Student: What is the target, and where is the site?

Tutor: It is a universal stress protein from Clostridiaceae. The site spans the strand near its C-terminus and the neighboring helices and loops. Every structure and binding outcome here is predicted, not measured.

Student: The target sequence is MKKILIAYDGSKYANKALFKGSEIAEKFGSDLKILYVIDDTPYRKGLIEADAAFQKLKEAVLEKSQEILEKGLKNLENFSGKIDSAIEFGHPAHKIIDVAEKEEMDLIVMSNRGLGSFQKVMLGSVSHKVLSHSKVPVLIVK

The starting minibinder, our first baseline, is MKKEEEEEEEKKFEKRFKTAKEVVKELKKLDKDGKIVGIAVKDPKDNMIRVIDANGKVSKKKK

Co-folded model of the target and the binder:
Amino acid sequence: MKKILIAYDGSKYANKALFKGSEIAEKFGSDLKILYVIDDTPYRKGLIEADAAFQKLKEAVLEKSQEILEKGLKNLENFSGKIDSAIEFGHPAHKIIDVAEKEEMDLIVMSNRGLGSFQKVMLGSVSHKVLSHSKVPVLIVK
Amino acid sequence: MKKEEEEEEEKKFEKRFKTAKEVVKELKKLDKDGKIVGIAVKDPKDNMIRVIDANGKVSKKKK
């Protein structure tokens, strides 16, 4: 167990995955990668042709995502191994699976609840898609 | 060519599944508040999902 990928979006659920994933990585002497995926589907559907306005929107979203990711990384200041992080644009589930395989991650850590969880739904849509399609093992934290 | 790729994927799955079982064993000692649901990994042989629950019990699921 050399490398663990933690999917992160700054939510309280993602923070549970962050803390549990770091505890696991510490136990196994693993390095961490924290991946924040910006879902770019809304931007692709919004056909805004003014390059400057679109670039300004992307920059604002990226800046906000960087702030969220940085706050999460501060919670890992005492982690013994290496921490790498990245922000990617794309479909969250697809990007998580792709990064995990391309970078040869040994484990993906995710929460069982994402944004907008209801009493009847135990998994978020991203977590369910990753769990259903990933060849890399997926640990679900509640 | 395709046969060789399938054998490589099966070999990767067996290694990953063995590692996942070891992870669950260690997590059982560490996860005293029961926050772990389990580990899932896709088996390339039948495209079914192998699930190892927090107690180490293995089951199979369709997507």
């Amino acid at each position: 167990m050399k490398k663990i990928l933690i999917a992160y979006d700054g939510s309280k659920y993602a923070n549970k995955a962050l803390f549990k994933g770091s505890e696991i990585a510490e136990k196994f002497g693993s390095d961490l990668k924290i991946l924040y995926v910006i879902d770019d589907t809304p931007y692709r559907k919004g056909l805004i042709e003014a390059d400057a306005a679109f670039q300004k929107l992307k920059e604002a979203v990226l800046e906000k995502s960087q702030e969220i990711l940085e706050k999460g990384l501060k919670n890992l200041e005492n982690f013994s191994g290496k921490i790498d992080s990245a922000i990617e644009f794309g479909h969250p589930a697809h990007k998580i699976i792709d990064v995990a395989e391309k970078e040869e991650m040994d484990l993906i850590v995710m929460s069982n609840r994402g944004l907008g969880s209801f009493q009847k739904v135990m998994l978020g849509s991203v977590s369910h898609k990753v769990l259903s399609h990933s060849k890399v093992p997926v640990l679900i934290v509640k | 060519m395709k046969k060789e790729e399938e054998e490589e994927e099966e070999k990767k799955f067996e290694k990953r599944f063995k590692t996942a079982k070891e992870v669950v064993k260690e997590l059982k000692k560490l996860d005293k508040d029961g926050k772990i649901v389990g580990i899932a990994v896709k088996d390339p042989k039948d495209n079914m999902i192998r699930v190892i629950d927090a107690n180490g019990k293995v089951s199979k699921k369709k997507k």

What does K to A at position 35 do? This binder loop residue makes a backbone hydrogen bond with target K142.

Tutor: Predicted binding is about unchanged, so the baseline stays. Alanine keeps the bond, which needs no particular side chain.

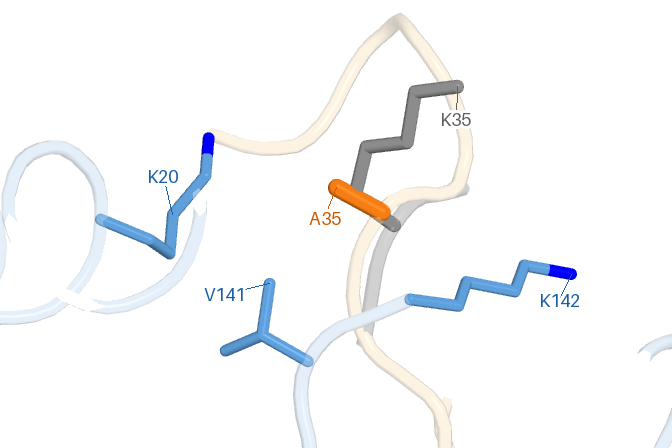
K to A at position 35 near target V141 and K142, with the old side chain gray, the new one orange and target residues blue. Only one of the repeated predictions is pictured each time, with dashes for its possible hydrogen bonds; the discussion ignores those that don't recur across predictions.

Student: And D to W at position 33, a loop residue that grazes target K20?

Tutor: Predicted affinity falls, and we drop it. Tryptophan reaches target F19, but binder D31 loses its salt bridge to target K20. The bulky ring may displace the loop.

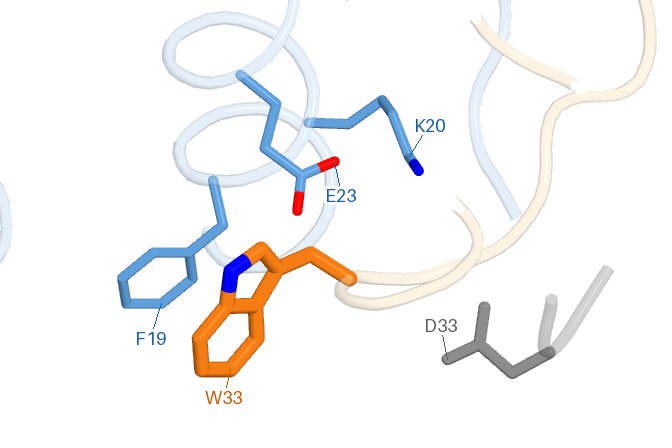
D to W at position 33 near target F19 and K20, with the old binder laid onto the new pose.

Student: What about K to L at position 63? The binder's terminal lysine just brushes target S132.

Tutor: The calculation favors it, making this the baseline. Leucine rests against target L131, a greasy surface that probably suits it better than a charged side chain.

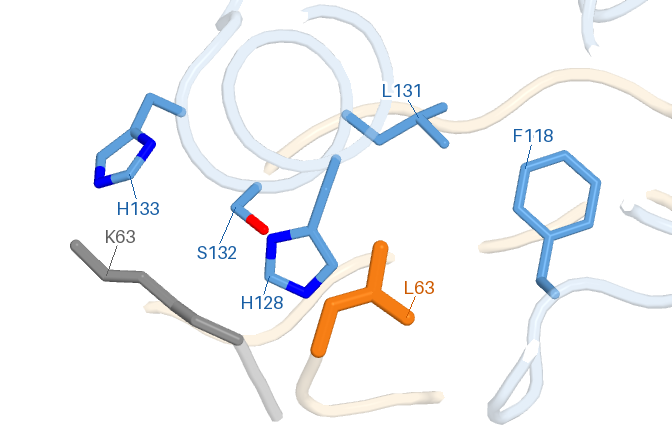
K to L at position 63 near target H128, L131 and S132.

Student: Suppose we combine R to N at position 16, L to R at 30, G to A at 38 and I to S at 49. Binder R16 hydrogen-bonds to the backbone of target K135 and lies along K135 to P137, while G38 pairs with target I140. The others make only glancing contact.

Tutor: Predicted binding is far weaker, so none is kept. Binder N16 retains the bond but packs only against P137, and R30 puts positive charge beside target K27. Either could hurt, but this design cannot separate the replacements.

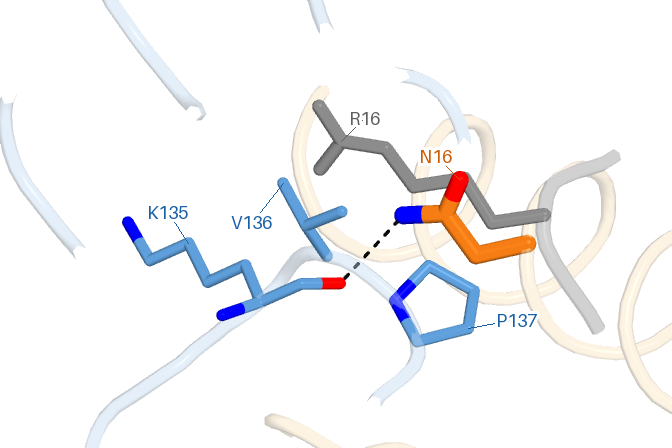
R to N at position 16 near target K135, V136 and P137.

Student: And A to P at position 40? This strand residue touches target F118 and pairs with the backbone of target V138.

Tutor: It is strongly disfavored by the calculation and discarded. No reliable pose emerges. Proline lacks a backbone NH, so it probably breaks the strand pairing.

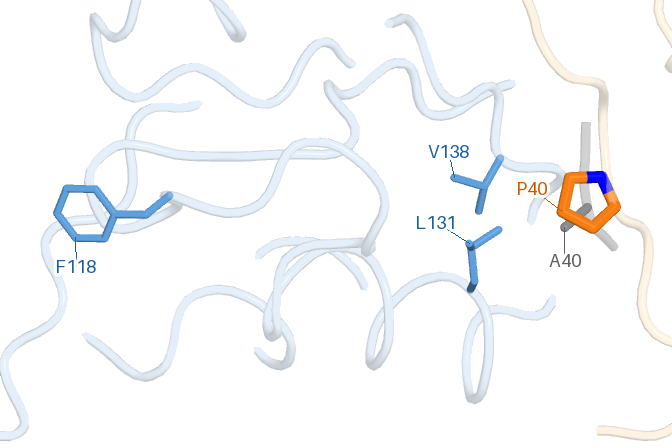
A to P at position 40 near target F118, L131 and V138.

Student: How about E to S at position 9, G to H at 34, K to R at 42 and L to F at 63? Binder K42 meets target H133 and S134, L63 meets L131, and the others skim K135 and K142.

Tutor: The predicted effect is neutral, and the baseline holds. Phenylalanine covers target L123, L131 and S132, arginine bonds to the S132 backbone, and serine makes no lasting contact. Gains and losses may cancel.

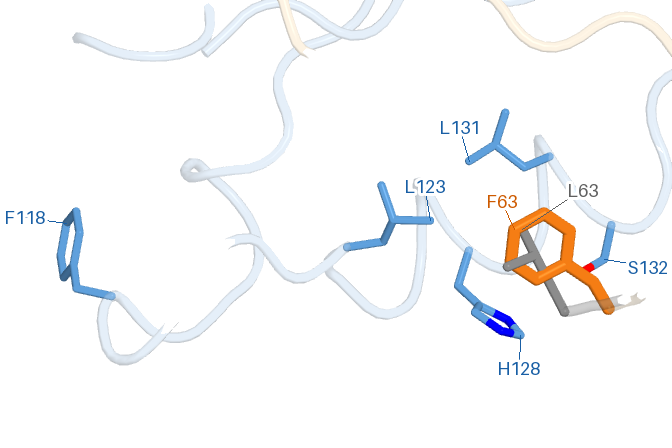
L to F at position 63 near target L123, L131 and S132.

Student: What of I to V at position 36, in the loop lying against target K20 and L139?

Tutor: Predicted affinity rises, and valine joins the baseline. It keeps K20 but gives up L139, so the contacts do not explain the gain.

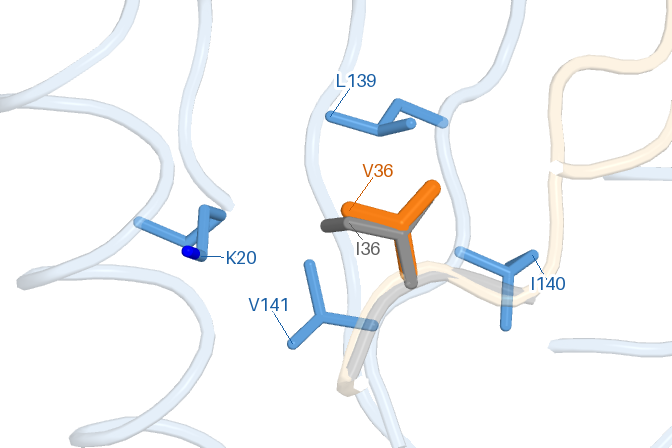
I to V at position 36 near target K20 and L139.

Student: And L to M at position 27, where the binder's helix meets target I24 and L139?

Tutor: Predicted binding hardly moves, so leucine stays. Methionine touches target K20 and I24, apparently trading one nonpolar fit for another.

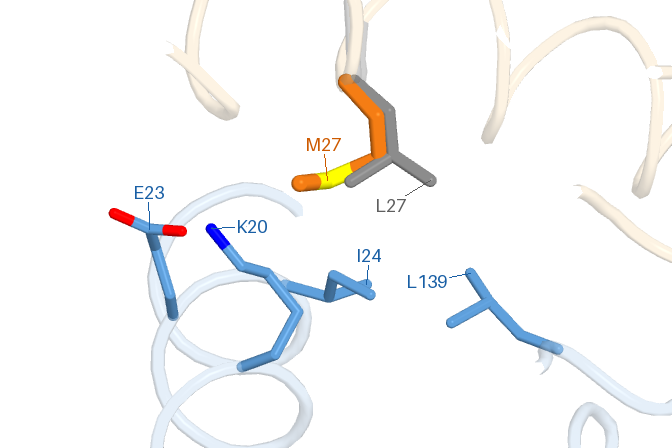
L to M at position 27 near target K20, I24 and L139.

Student: Consider E to Q at position 22, E to K at 26, L to F at 27 and L to V at 63. The glutamates sit by target F28, binder L27 meets I24 and L139, and L63 meets H128 and L131.

Tutor: This is a much poorer predicted binder and is set aside. Phenylalanine keeps leucine's partners, but valine leaves target L131 for S132, and the binder's strand loses contacts with target G116 to F118. Added positive charge near target K27 might also contribute.

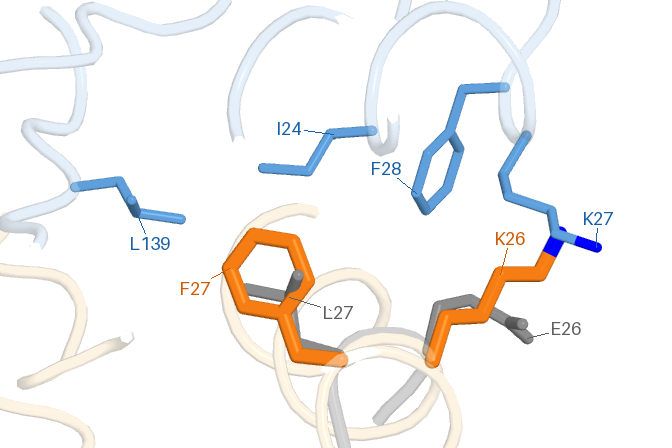
L to F at position 27 and E to K at 26 near target I24, K27, F28 and L139.

Student: What about R to N at position 16 alone, replacing the arginine along target K135 to P137?

Tutor: The predicted effect is negative, so arginine stays. Asparagine keeps the hydrogen bond but no longer packs against K135 or V136, suggesting that a larger side chain's coverage matters.

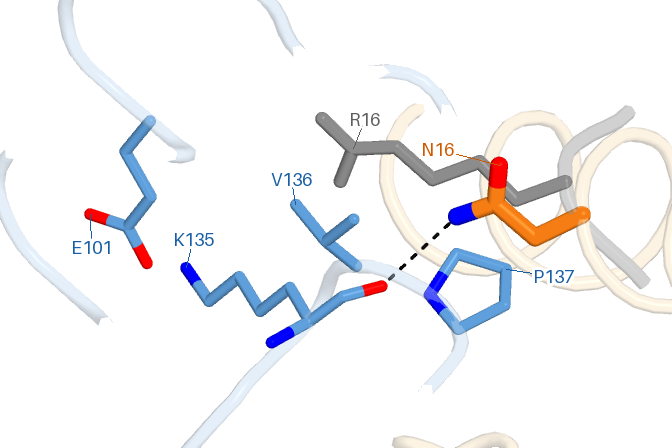
R to N at position 16 near target K135, V136 and P137.

Student: Take K to M at position 35, V to H at 37, G to W at 38 and L to F at 63. Binder K35 pairs with target K142, V37 and G38 pair with I140, and L63 touches L131. V37 also nestles against target G116 to F118.

Tutor: Predicted binding is weaker, and the baseline stands. Tryptophan and phenylalanine both reach target L123 and L131, but positions 35 and 37 lose their backbone bonds. The added bulk may pry the strands apart.

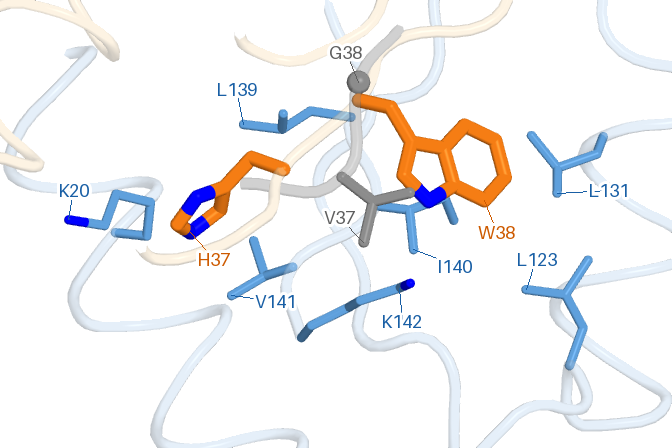
V to H at position 37 and G to W at 38 near target L123, L131 and I140.

Student: And V to F at position 37 alone? Valine touches target G116 to F118, I140 and K142.

Tutor: The calculation disfavors it, so we keep valine. Phenylalanine preserves the backbone bond and reaches target N112 but loses G116 to F118. Binder A40 and V51 also lose target F118, so the ring may crowd that loop.

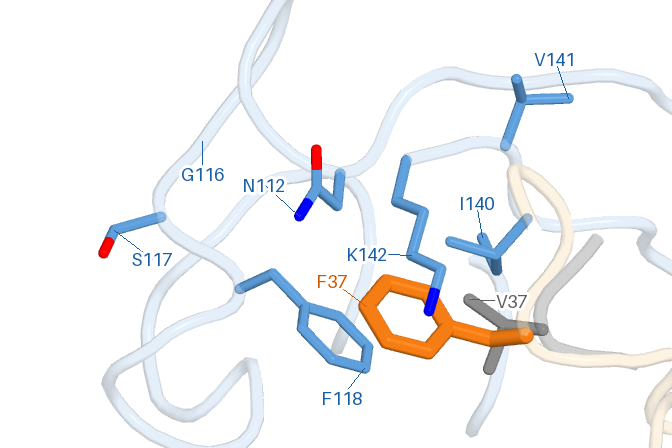
V to F at position 37 near target N112, F118 and I140.

Student: What about I to Q at position 39, the strand residue against target P137 and L139?

Tutor: Predicted affinity falls sharply, and isoleucine stays. The pose becomes uncertain, probably because a polar amide is ill suited to this nonpolar patch.

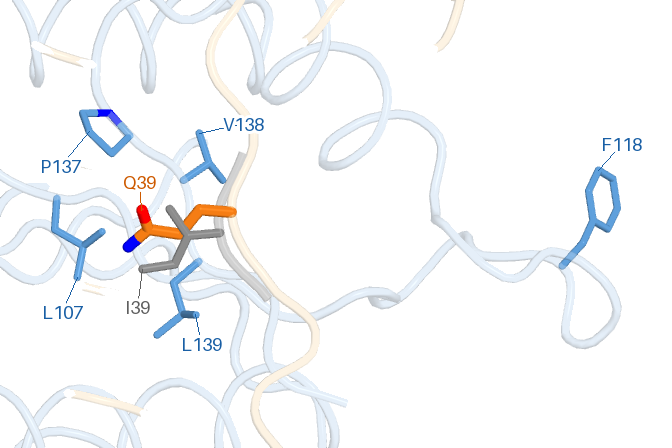
I to Q at position 39 near target P137 and L139.

Student: Suppose we make T to L at position 19, K to D at 35, I to V at 39 and K to E at 61. In order, the old residues graze target M1, pair with K142, touch P137 and L139, and touch Q119.

Tutor: Predicted binding is stronger, and all four enter the baseline. Leucine meets target M1 and D106, aspartate keeps the backbone bond, valine retains L139, and glutamate only skims F118 and Q119. Binder V23 also gains target I24 and L107. Better helix packing may help, though no replacement can be credited alone.

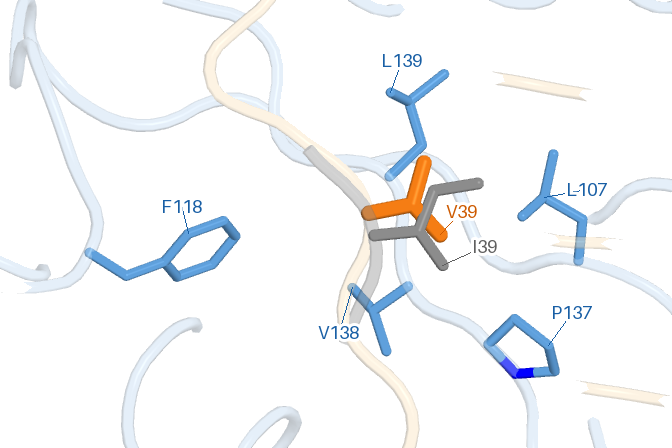
I to V at position 39 near target P137 and L139.

Student: And R to H at position 16, L to M at 27, K to R at 28 and I to V at 49? Binder R16 meets target K135 and P137, L27 meets K20, I24 and L139, K28 has no regular partner, and I49 brushes L131.

Tutor: Predicted affinity is about level, leaving the baseline in place. Histidine keeps the hydrogen bond and covers target V136 and P137, perhaps enough to stand in for arginine. Methionine retains only I24.

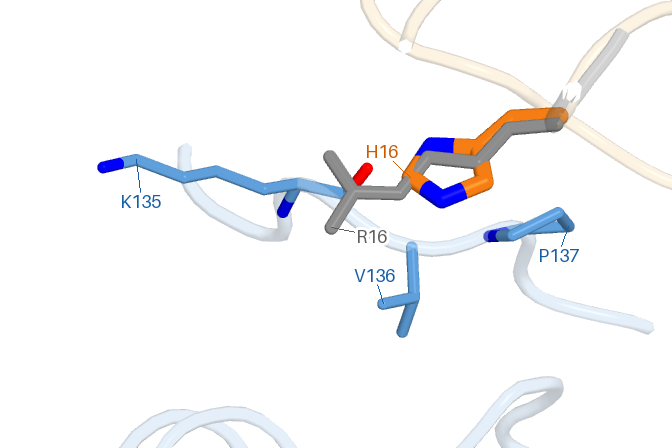
R to H at position 16 near target K135, V136 and P137.

Student: What about A to G at position 40, beside target F118 and paired with V138?

Tutor: Predicted binding is much the same, so alanine stays. Glycine loses F118 but keeps the pairing. Taken with proline's result, this suggests the backbone matters more than the methyl group.

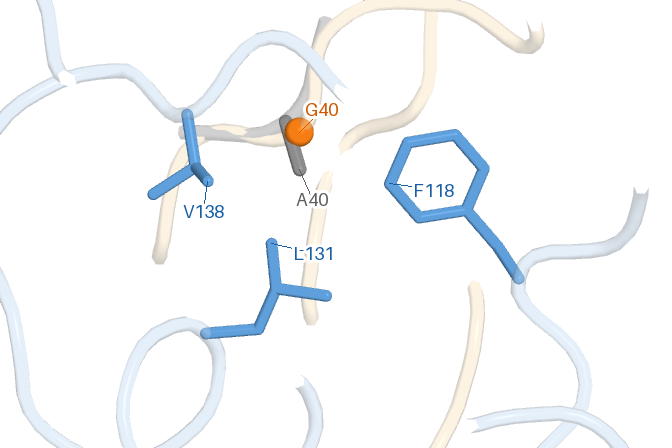
A to G at position 40 near target F118 and V138.

Student: Which design is best overall?

Tutor: The baseline carrying L19, D35, V36, V39, E61 and L63 is a far better predicted binder than the start, with a confidently modelled interface.

Its sequence is MKKEEEEEEEKKFEKRFKLAKEVVKELKKLDKDGDVVGVAVKDPKDNMIRVIDANGKVSKEKL

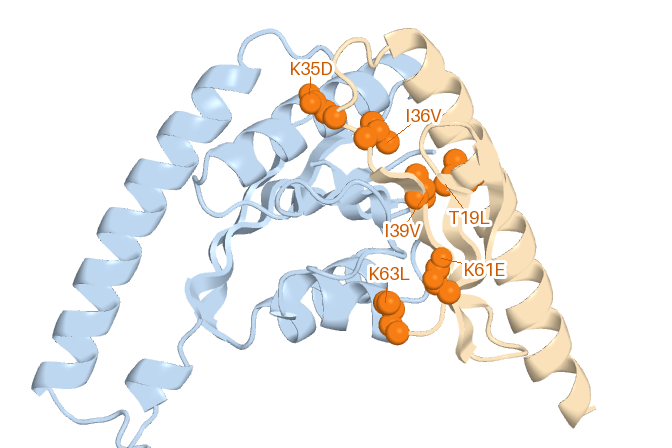
The final complex, with the target pale blue, the binder pale orange and side chains that differ from the start as orange spheres.

Student: So what does this target want?

Tutor: The predictions favor backbone pairing from binder positions 35, 37, 38 and 40 to target K142, I140 and V138. They favor valine at 36 and 37, a branched nonpolar residue at 39, and a small residue with a free NH at 40. On the binder's helix, nonpolar residues at 19, 23 and 27 cover target M1, I24, L107 and L139, while arginine, or perhaps histidine, suits 16. Leucine at 63 suits target L131. The predictions argue against proline at 40, glutamine at 39, asparagine at 16 and bulky rings at 33 or 37, and, less certainly, against positive charge near target K27.